A binder for this site on the SiaC family regulatory phosphoprotein domain-containing protein from Bacteroidota faced two kinds of chemistry at once: a hydrophobic patch formed by helices, and acidic side chains around its edge. Covering the patch meant placing protein beside carboxylates, which are costly to take out of water without a polar partner.

Target sequence: MSIEQTDTIDIITISPEGELVLTISDHLSWEEDEHLSLLEDKINTYLEFLEGEQLLEEYPAAKEHPLVINVALQFEPPEQAIHFLTQAMKVITDAGIGFHWRVVSDQ

Starting binder, a 116-residue nanobody (VHH): QVQLVESGGGLVQPRGSLRLSCAASGFTSRPLLMSWYRQAPGKEREMVSTIRVRSGSTNYSDSVKGRFTISRDNAKNTVYLHMNSLKPEDTAVYYCNAQDLRQDPWGQGTQVTVSS

The predicted pose of the binder on its target:
Amino acid sequence: MSIEQTDTIDIITISPEGELVLTISDHLSWEEDEHLSLLEDKINTYLEFLEGEQLLEEYPAAKEHPLVINVALQFEPPEQAIHFLTQAMKVITDAGIGFHWRVVSDQ
Amino acid sequence: QVQLVESGGGLVQPRGSLRLSCAASGFTSRPLLMSWYRQAPGKEREMVSTIRVRSGSTNYSDSVKGRFTISRDNAKNTVYLHMNSLKPEDTAVYYCNAQDLRQDPWGQGTQVTVSS
Repeated sequence: MSIEQTDTIDIITISPEGELVLTISDHLSWEEDEHLSLLEDKINTYLEFLEGEQLLEEYPAAKEHPLVINVALQFEPPEQAIHFLTQAMKVITDAGIGFHWRVVSDQ
Repeated sequence: QVQLVESGGGLVQPRGSLRLSCAASGFTSRPLLMSWYRQAPGKEREMVSTIRVRSGSTNYSDSVKGRFTISRDNAKNTVYLHMNSLKPEDTAVYYCNAQDLRQDPWGQGTQVTVSS
């Protein structure tokens, strides 16, 4: 499961701090012109999931937990992608949802 | 592309009421935040009210708390500003703003004038 399946939630976990963390697994190379468009679609799917009734049906405790979207990138983002991620973080956190991204090693 | 169209402005007497509407179109997904700002002549544009589209939670500037209410019709992608107990100092051009992951467009504004 990956960013190319823009209509799915890849990973849901509970952090040690009690947050409900929804992780996007992004394995795409940044040489792909459509990468940012796919990432945007994926993030919007996550936001719609967090808005909808499905979240509370599957995770009733979500009402009482902070919600976080995490983007796990396989490759270092270029300047344009960092700009997008920074703007997304600002808007998403202003809307009351945690958001962060990180580059993860192989394995 | 993305457009915001405000309507509902006009001339109203003090202590009167008015409802502004902002219709949003062209977004690829729903905006995350929708807001009303206003700008009186010679002043800076200032926040009036914001609604978080997903949660429905709202925020208001101190100058309008208790008098103005922001609401949203999800089915129509429209946000409203219900203005009650209007005062002459509420006279301004009112602007709608929406933010999604890439853009934060503004509408062209609607004039509200409060006079006796």

All structures and outcomes here were computed, and no affinity was measured. Numbering was sequential along each chain, with no antibody scheme applied. Each design made one or two swaps in the template, meaning the best nanobody up to that point.

In the starting model, the binder's Leu32 and Leu33 in CDR1 and Leu101 in CDR3 covered the patch. Its Ser29, Arg30, Arg52, Arg54 and Arg102 met the surrounding rim.

The first design made the swap R102V in CDR3, where arginine had packed against target Glu40 and Phe84 and formed a salt bridge with Glu40. Predicted binding went down. The variant could not be placed on the target with confidence, but a short, uncharged valine presumably offered neither the reach nor the ion pair.

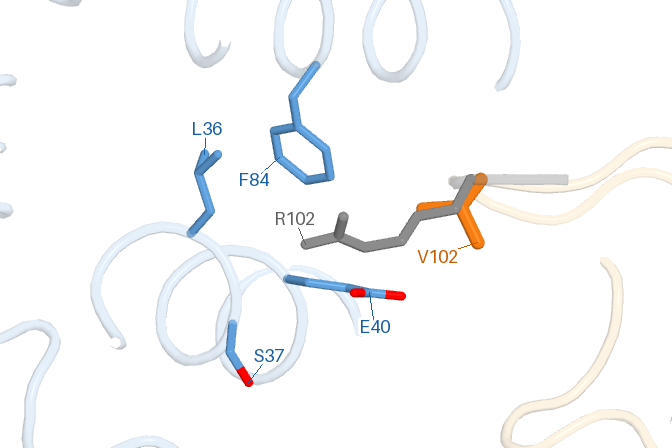
R102V is shown near target Glu40 and Phe84, with the old side chain gray, the new one orange and target residues blue. Dashes in these pictures mark polar contacts in a single prediction; a bond that most other predictions lack is treated as absent in the text.

L101W changed the neighboring leucine, which had rested against target Ile43, Ala88 and Ile92. With this swap made, the template was expected to remain the better binder. No reliable pose emerged, and the broad indole ring may have been a poor match for the space leucine occupied.

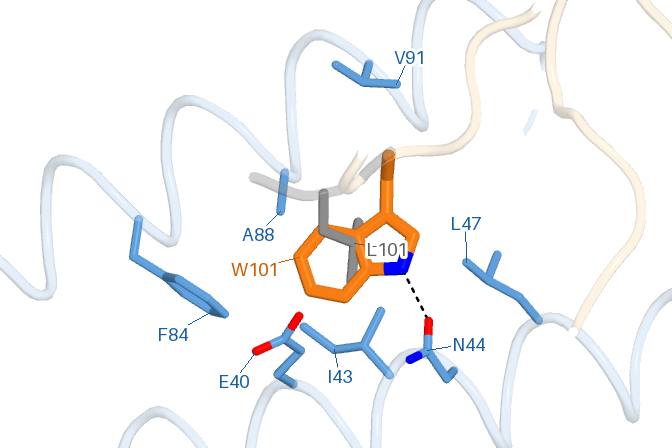
L101W is shown among target Ile43, Leu47, Phe84 and Ala88.

L101G removed that same side chain from its place against target Ile43, Ala88 and Ile92. The modelled association seemed to deteriorate. The binding geometry was uncertain, though glycine probably left nonpolar surface uncovered while making the loop more flexible.

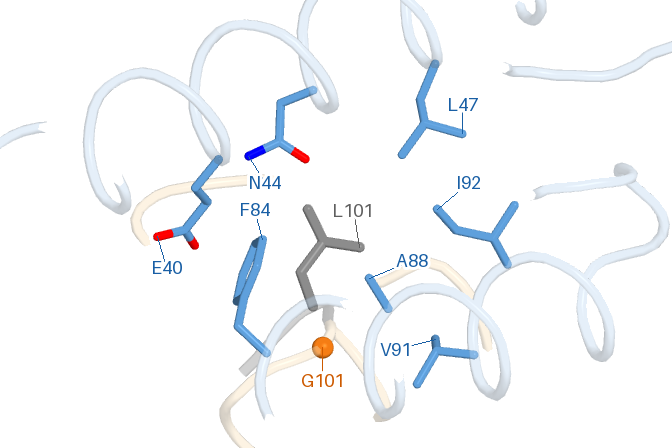
L101G is laid onto the template's pose near target Ala88, Val91 and Ile92.

In CDR2, R54Y replaced an arginine lying against target Leu50 and Glu51. By prediction, this variant might well have bound less tightly than the template. Its contacts could not be assigned. Tyrosine can pack well, but it lacks the flexibility and positive charge that plausibly suited this acidic edge.

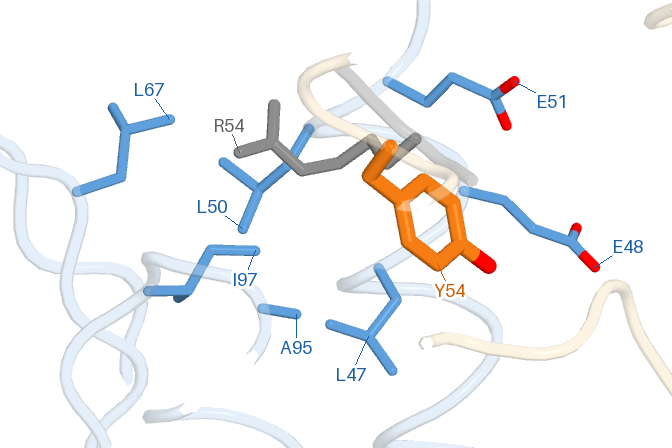
R54Y is shown beside target Glu48, Leu50 and Glu51.

S29D and L32P came together in CDR1. The serine had hydrogen-bonded to target Asn44, and the leucine had touched target Leu47, Val91, Ile92 and Ala95. The computation classed the pair as affinity-reducing and gave no dependable pose. Aspartate may have been repelled by the acidic rim, or proline may have distorted the loop, but neither effect was isolated.

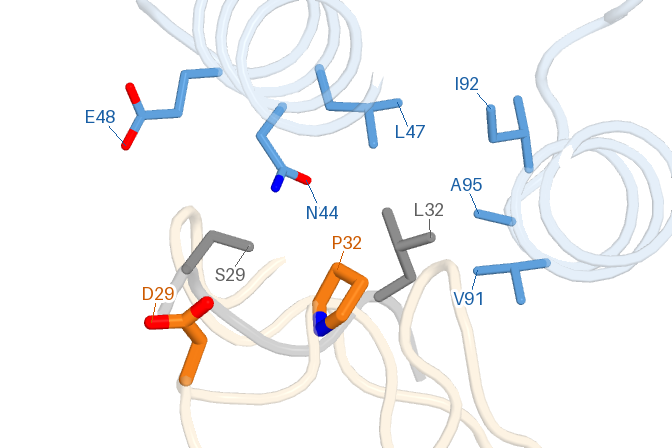
S29D and L32P are shown with target Asn44, Leu47, Glu48 and Val91.

L101F put phenylalanine where leucine had met target Ile43, Ala88 and Ile92. Computed binding fell, and the complex was left unresolved. Taken with the tryptophan result, this suggested that hydrophobicity alone was insufficient, and that a flat ring fitted less well than a branched aliphatic chain.

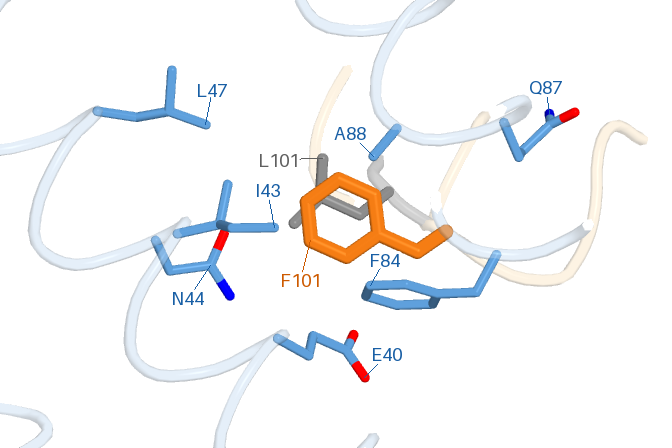
L101F is shown near target Ile43, Phe84 and Ala88.

Another design combined L32F and L33I. Binder Leu32 had contacted target Leu47, Val91, Ile92 and Ala95, while binder Leu33 had lain against target Asp94 and Ala95. The template was predicted to bind better than this pair. Both swaps kept nonpolar character, so shape was a plausible cause, although without a trustworthy model or separate variants neither could be blamed.

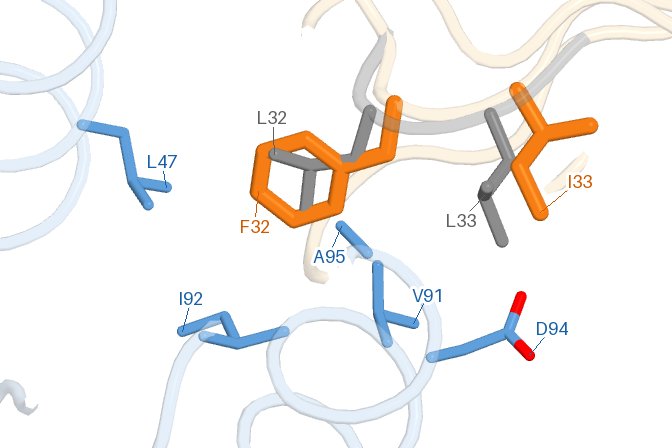
L32F and L33I are shown with target Leu47, Val91, Asp94 and Ala95.

L33M altered only the leucine beside target Asp94 and Ala95. In the prediction, association appeared to weaken. There were no reliable contacts to explain why so mild a change mattered, though methionine's more flexible chain may have cost more to hold in place.

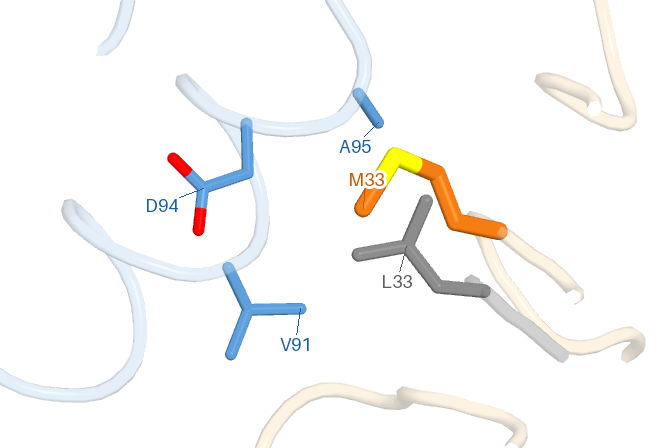
L33M is shown beside target Val91, Asp94 and Ala95.

R102N put a small amide in place of the arginine that had paired with target Glu40 and leaned on target Phe84. On its own, the swap was predicted to give looser binding than the template. No convincing arrangement was found. Like valine, asparagine is short and neutral, so polarity apparently did not replace length and charge.

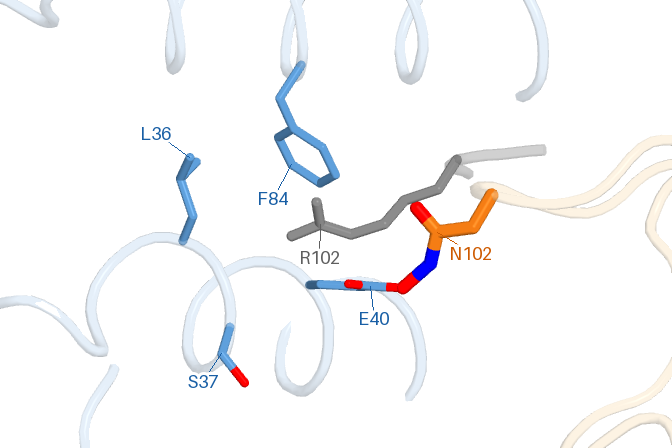
R102N is shown near target Ser37, Glu40 and Phe84.

L33R was paired with Q99W in CDR3. The leucine had packed against target Asp94 and Ala95, and the glutamine had only grazed target Val91. The predicted classification was affinity-reducing. With the pose in doubt, nothing showed that the new arginine reached target Asp94. Lost leucine packing or added tryptophan bulk could each have contributed.

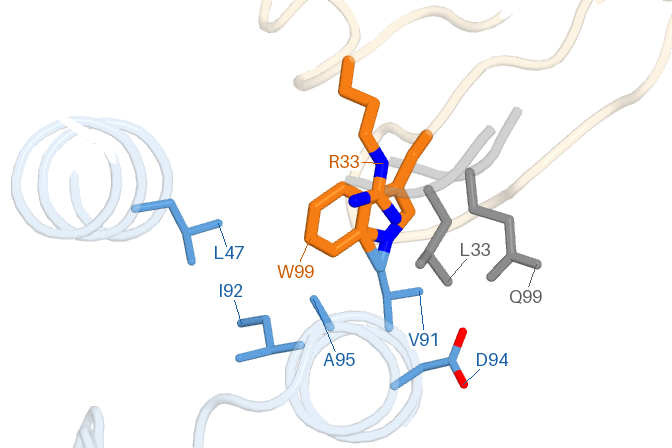
L33R and Q99W are shown with target Val91, Asp94 and Ala95.

S29L exchanged the serine that had touched and hydrogen-bonded to target Asn44. Modelled binding dropped, and the nanobody's placement was uncertain. Leucine's side chain cannot form a hydrogen bond, and its nonpolar bulk was perhaps ill suited to this polar edge.

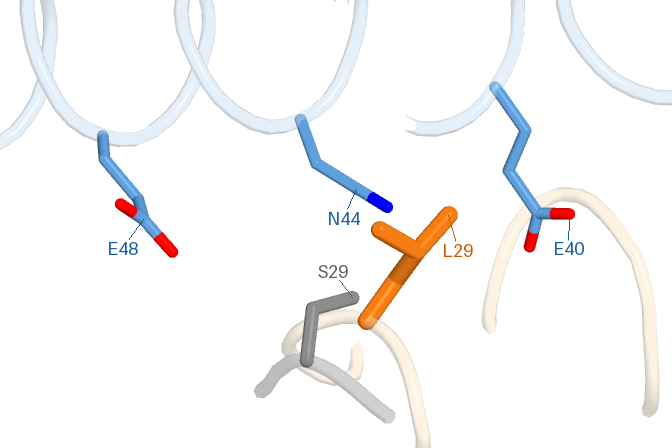
S29L is laid onto the template's pose near target Glu40, Asn44 and Glu48.

L101F and R102S jointly replaced the leucine on target Ile43, Ala88 and Ile92 and the arginine on target Glu40 and Phe84. With both swaps in place, the template was expected to be the stronger binder. No credible pose resulted. L101F had already fared worse alone, and serine did not rescue it, though its own contribution remained unknown.

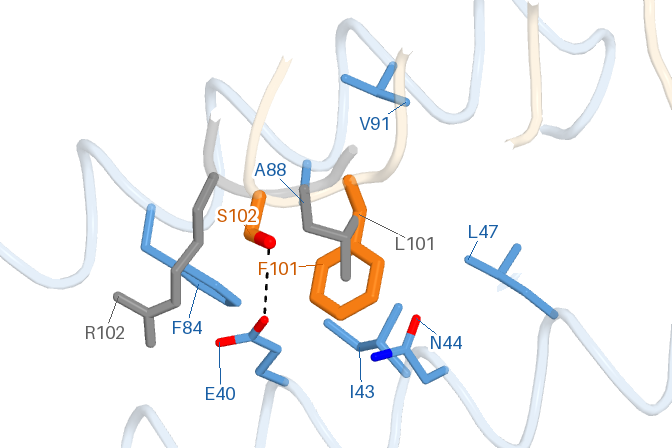
L101F and R102S are shown among target Glu40, Ile43, Phe84 and Ala88.

L33P introduced proline where leucine had contacted target Asp94 and Ala95. The computed association seemed to suffer, with no well-defined complex to inspect. Proline restricts the backbone and removes an amide hydrogen, but since methionine also fared worse, simply losing leucine's shape may have been enough.

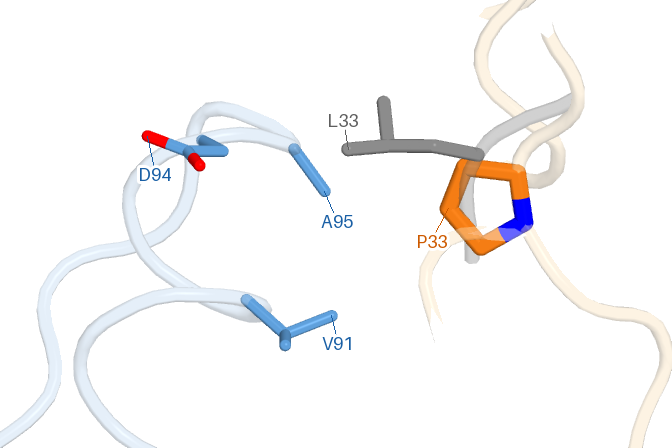
L33P is laid onto the template's pose beside target Val91, Asp94 and Ala95.

L32I moved a methyl branch on the residue that had touched target Leu47, Val91, Ile92 and Ala95. Taken alone, this variant was predicted to bind far more tightly than the template, and it became the new template.

The isoleucine itself contacted just Leu47 and Val91 of the target, but the surrounding interface changed. Binder Arg52 gained a hydrogen bond to the backbone of target Ala95, binder Arg54 packed against target Glu48, and the backbone of binder Ser55 hydrogen-bonded to target Glu51. Meanwhile, binder Ser29 let go of target Asn44, and binder Arg30 lost its salt bridge to target Glu51. Branching closer to the backbone may have let the loops settle differently and engage CDR2 more fully, while keeping an aliphatic group on the patch.

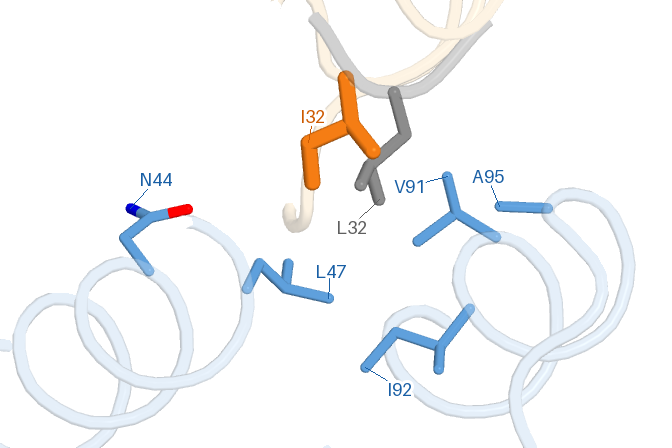
L32I is shown among target Leu47, Val91, Ile92 and Ala95.

On the template now carrying L32I, S55D was combined with R102S. The serine had packed against target Glu51 and hydrogen-bonded to it through backbone and side chain, and the arginine had engaged target Glu40 and Phe84. The pair was computed to be strongly affinity-reducing, and no pose could be trusted. Adding a negative charge near one glutamate while removing a positive charge from another was a likely cause, though the two effects could not be separated.

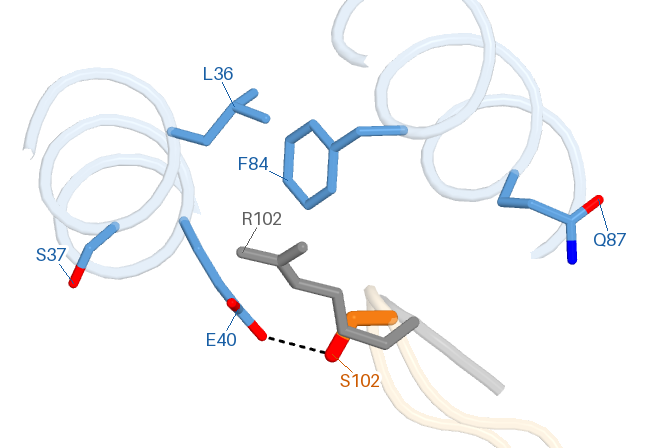
The R102S swap is shown near target Glu40, Phe84 and Gln87.

R102E reversed the charge of the arginine that had bridged to target Glu40 and rested on target Phe84. Predicted binding declined. The new glutamate still touched Glu40, bringing like charges together, and no longer contacted Phe84. Binder Leu101 also lost its packing against target Phe84, and binder Ser55 its backbone hydrogen bond to target Glu51. Repulsion probably added to the loss of the salt bridge, which none of the replacements tried here could form.

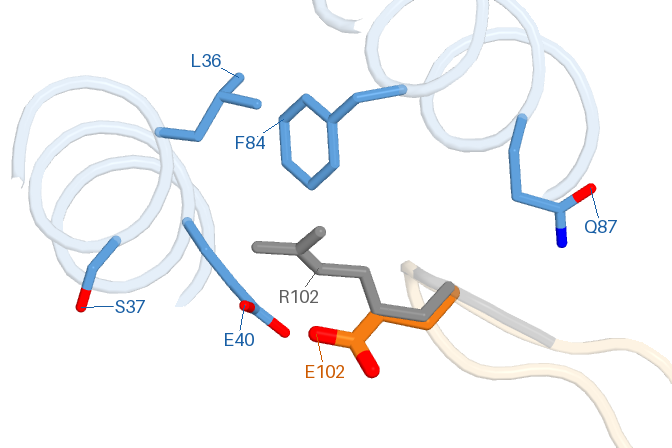
R102E is shown beside target Glu40 and Phe84.

Q99R and D100T changed adjacent CDR3 residues. In this template, the glutamine had packed against target Val91 and hydrogen-bonded to target Asp94, while the aspartate's backbone had hydrogen-bonded to target Gln87. With these swaps, the template was expected to be outperformed as a binder, and both were carried forward alongside L32I.

Binder Arg99 kept the Val91 contact, lay against target Asp94 and formed a salt bridge with it. Binder Thr100 only brushed target Val91, and the bond to Gln87 disappeared, as did a hydrogen bond from binder Ser55 to target Glu51. The new ion pair was a plausible source of the gain, but so was removing a carboxylate near an acidic surface, and neither swap was tested alone.

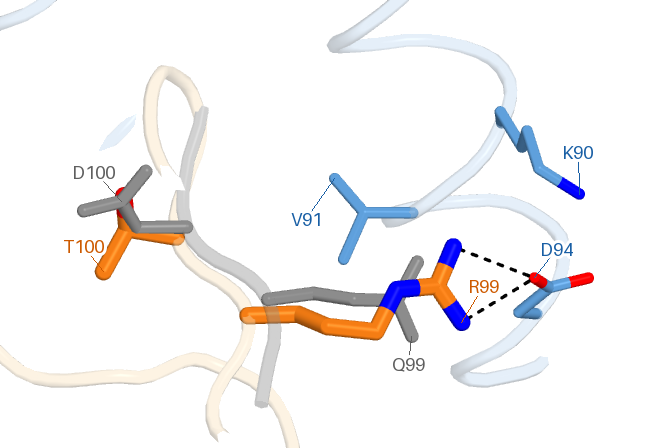
Q99R and D100T are shown with target Lys90, Val91 and Asp94.

R52T and S55R were then made together in CDR2. The arginine had packed against target Ala95 and hydrogen-bonded to its backbone, while the serine by now made only marginal contact with target Glu51. The predicted association seemed to hold, and the template was kept. Binder Thr52 still touched Ala95 without the hydrogen bond, and binder Arg55 reached target Leu67. The new packing may have offset the lost bond, with the loop's net charge unchanged.

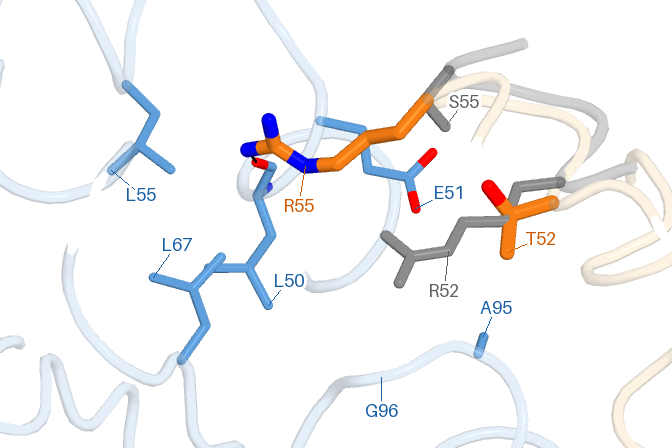
R52T and S55R are shown with target Glu51, Leu67 and Ala95.

The best design overall carried L32I, Q99R and D100T. It was predicted to bind far better than the starting nanobody, with moderate confidence in its modelled interface.

Final sequence: QVQLVESGGGLVQPRGSLRLSCAASGFTSRPILMSWYRQAPGKEREMVSTIRVRSGSTNYSDSVKGRFTISRDNAKNTVYLHMNSLKPEDTAVYYCNARTLRQDPWGQGTQVTVSS

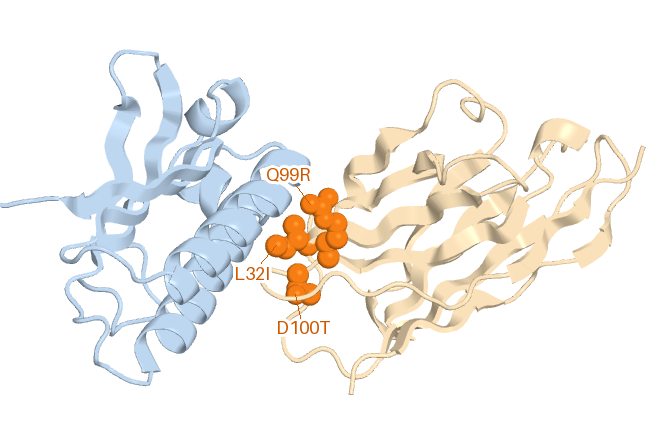
The whole final complex is shown with the target pale blue, the binder pale orange and the side chains changed by L32I, Q99R and D100T as orange spheres.

The predictions favored a binder with branched aliphatic side chains on the hydrophobic patch. Binder Ile32 sat on target Leu47 and Val91, binder Leu33 on target Asp94 and Ala95, and binder Leu101 among target Glu40, Ile43, Phe84, Ala88 and Ile92. Around the acidic rim they favored long, positively charged side chains: binder Arg102, Arg99 and Arg30 paired with target Glu40, Asp94 and Glu48 respectively, and binder Arg54 lay against target Glu48 and Glu51. Support was firmest for Arg102, whereas Arg30 was never varied and Arg99 arrived only with Thr100. Binder positions 52 and 55 tolerated one joint change.

The predictions disfavored aromatic rings or glycine at binder position 101, methionine or proline at 33, leucine at 29, tyrosine at 54, and every tested replacement of Arg102. Designs with phenylalanine or proline at 32 also fared worse, though each carried a second swap. Most of these comparisons were made before L32I rearranged the contacts, but both before and after it, every design that added a carboxylate near the target's acidic rim was predicted to bind less well.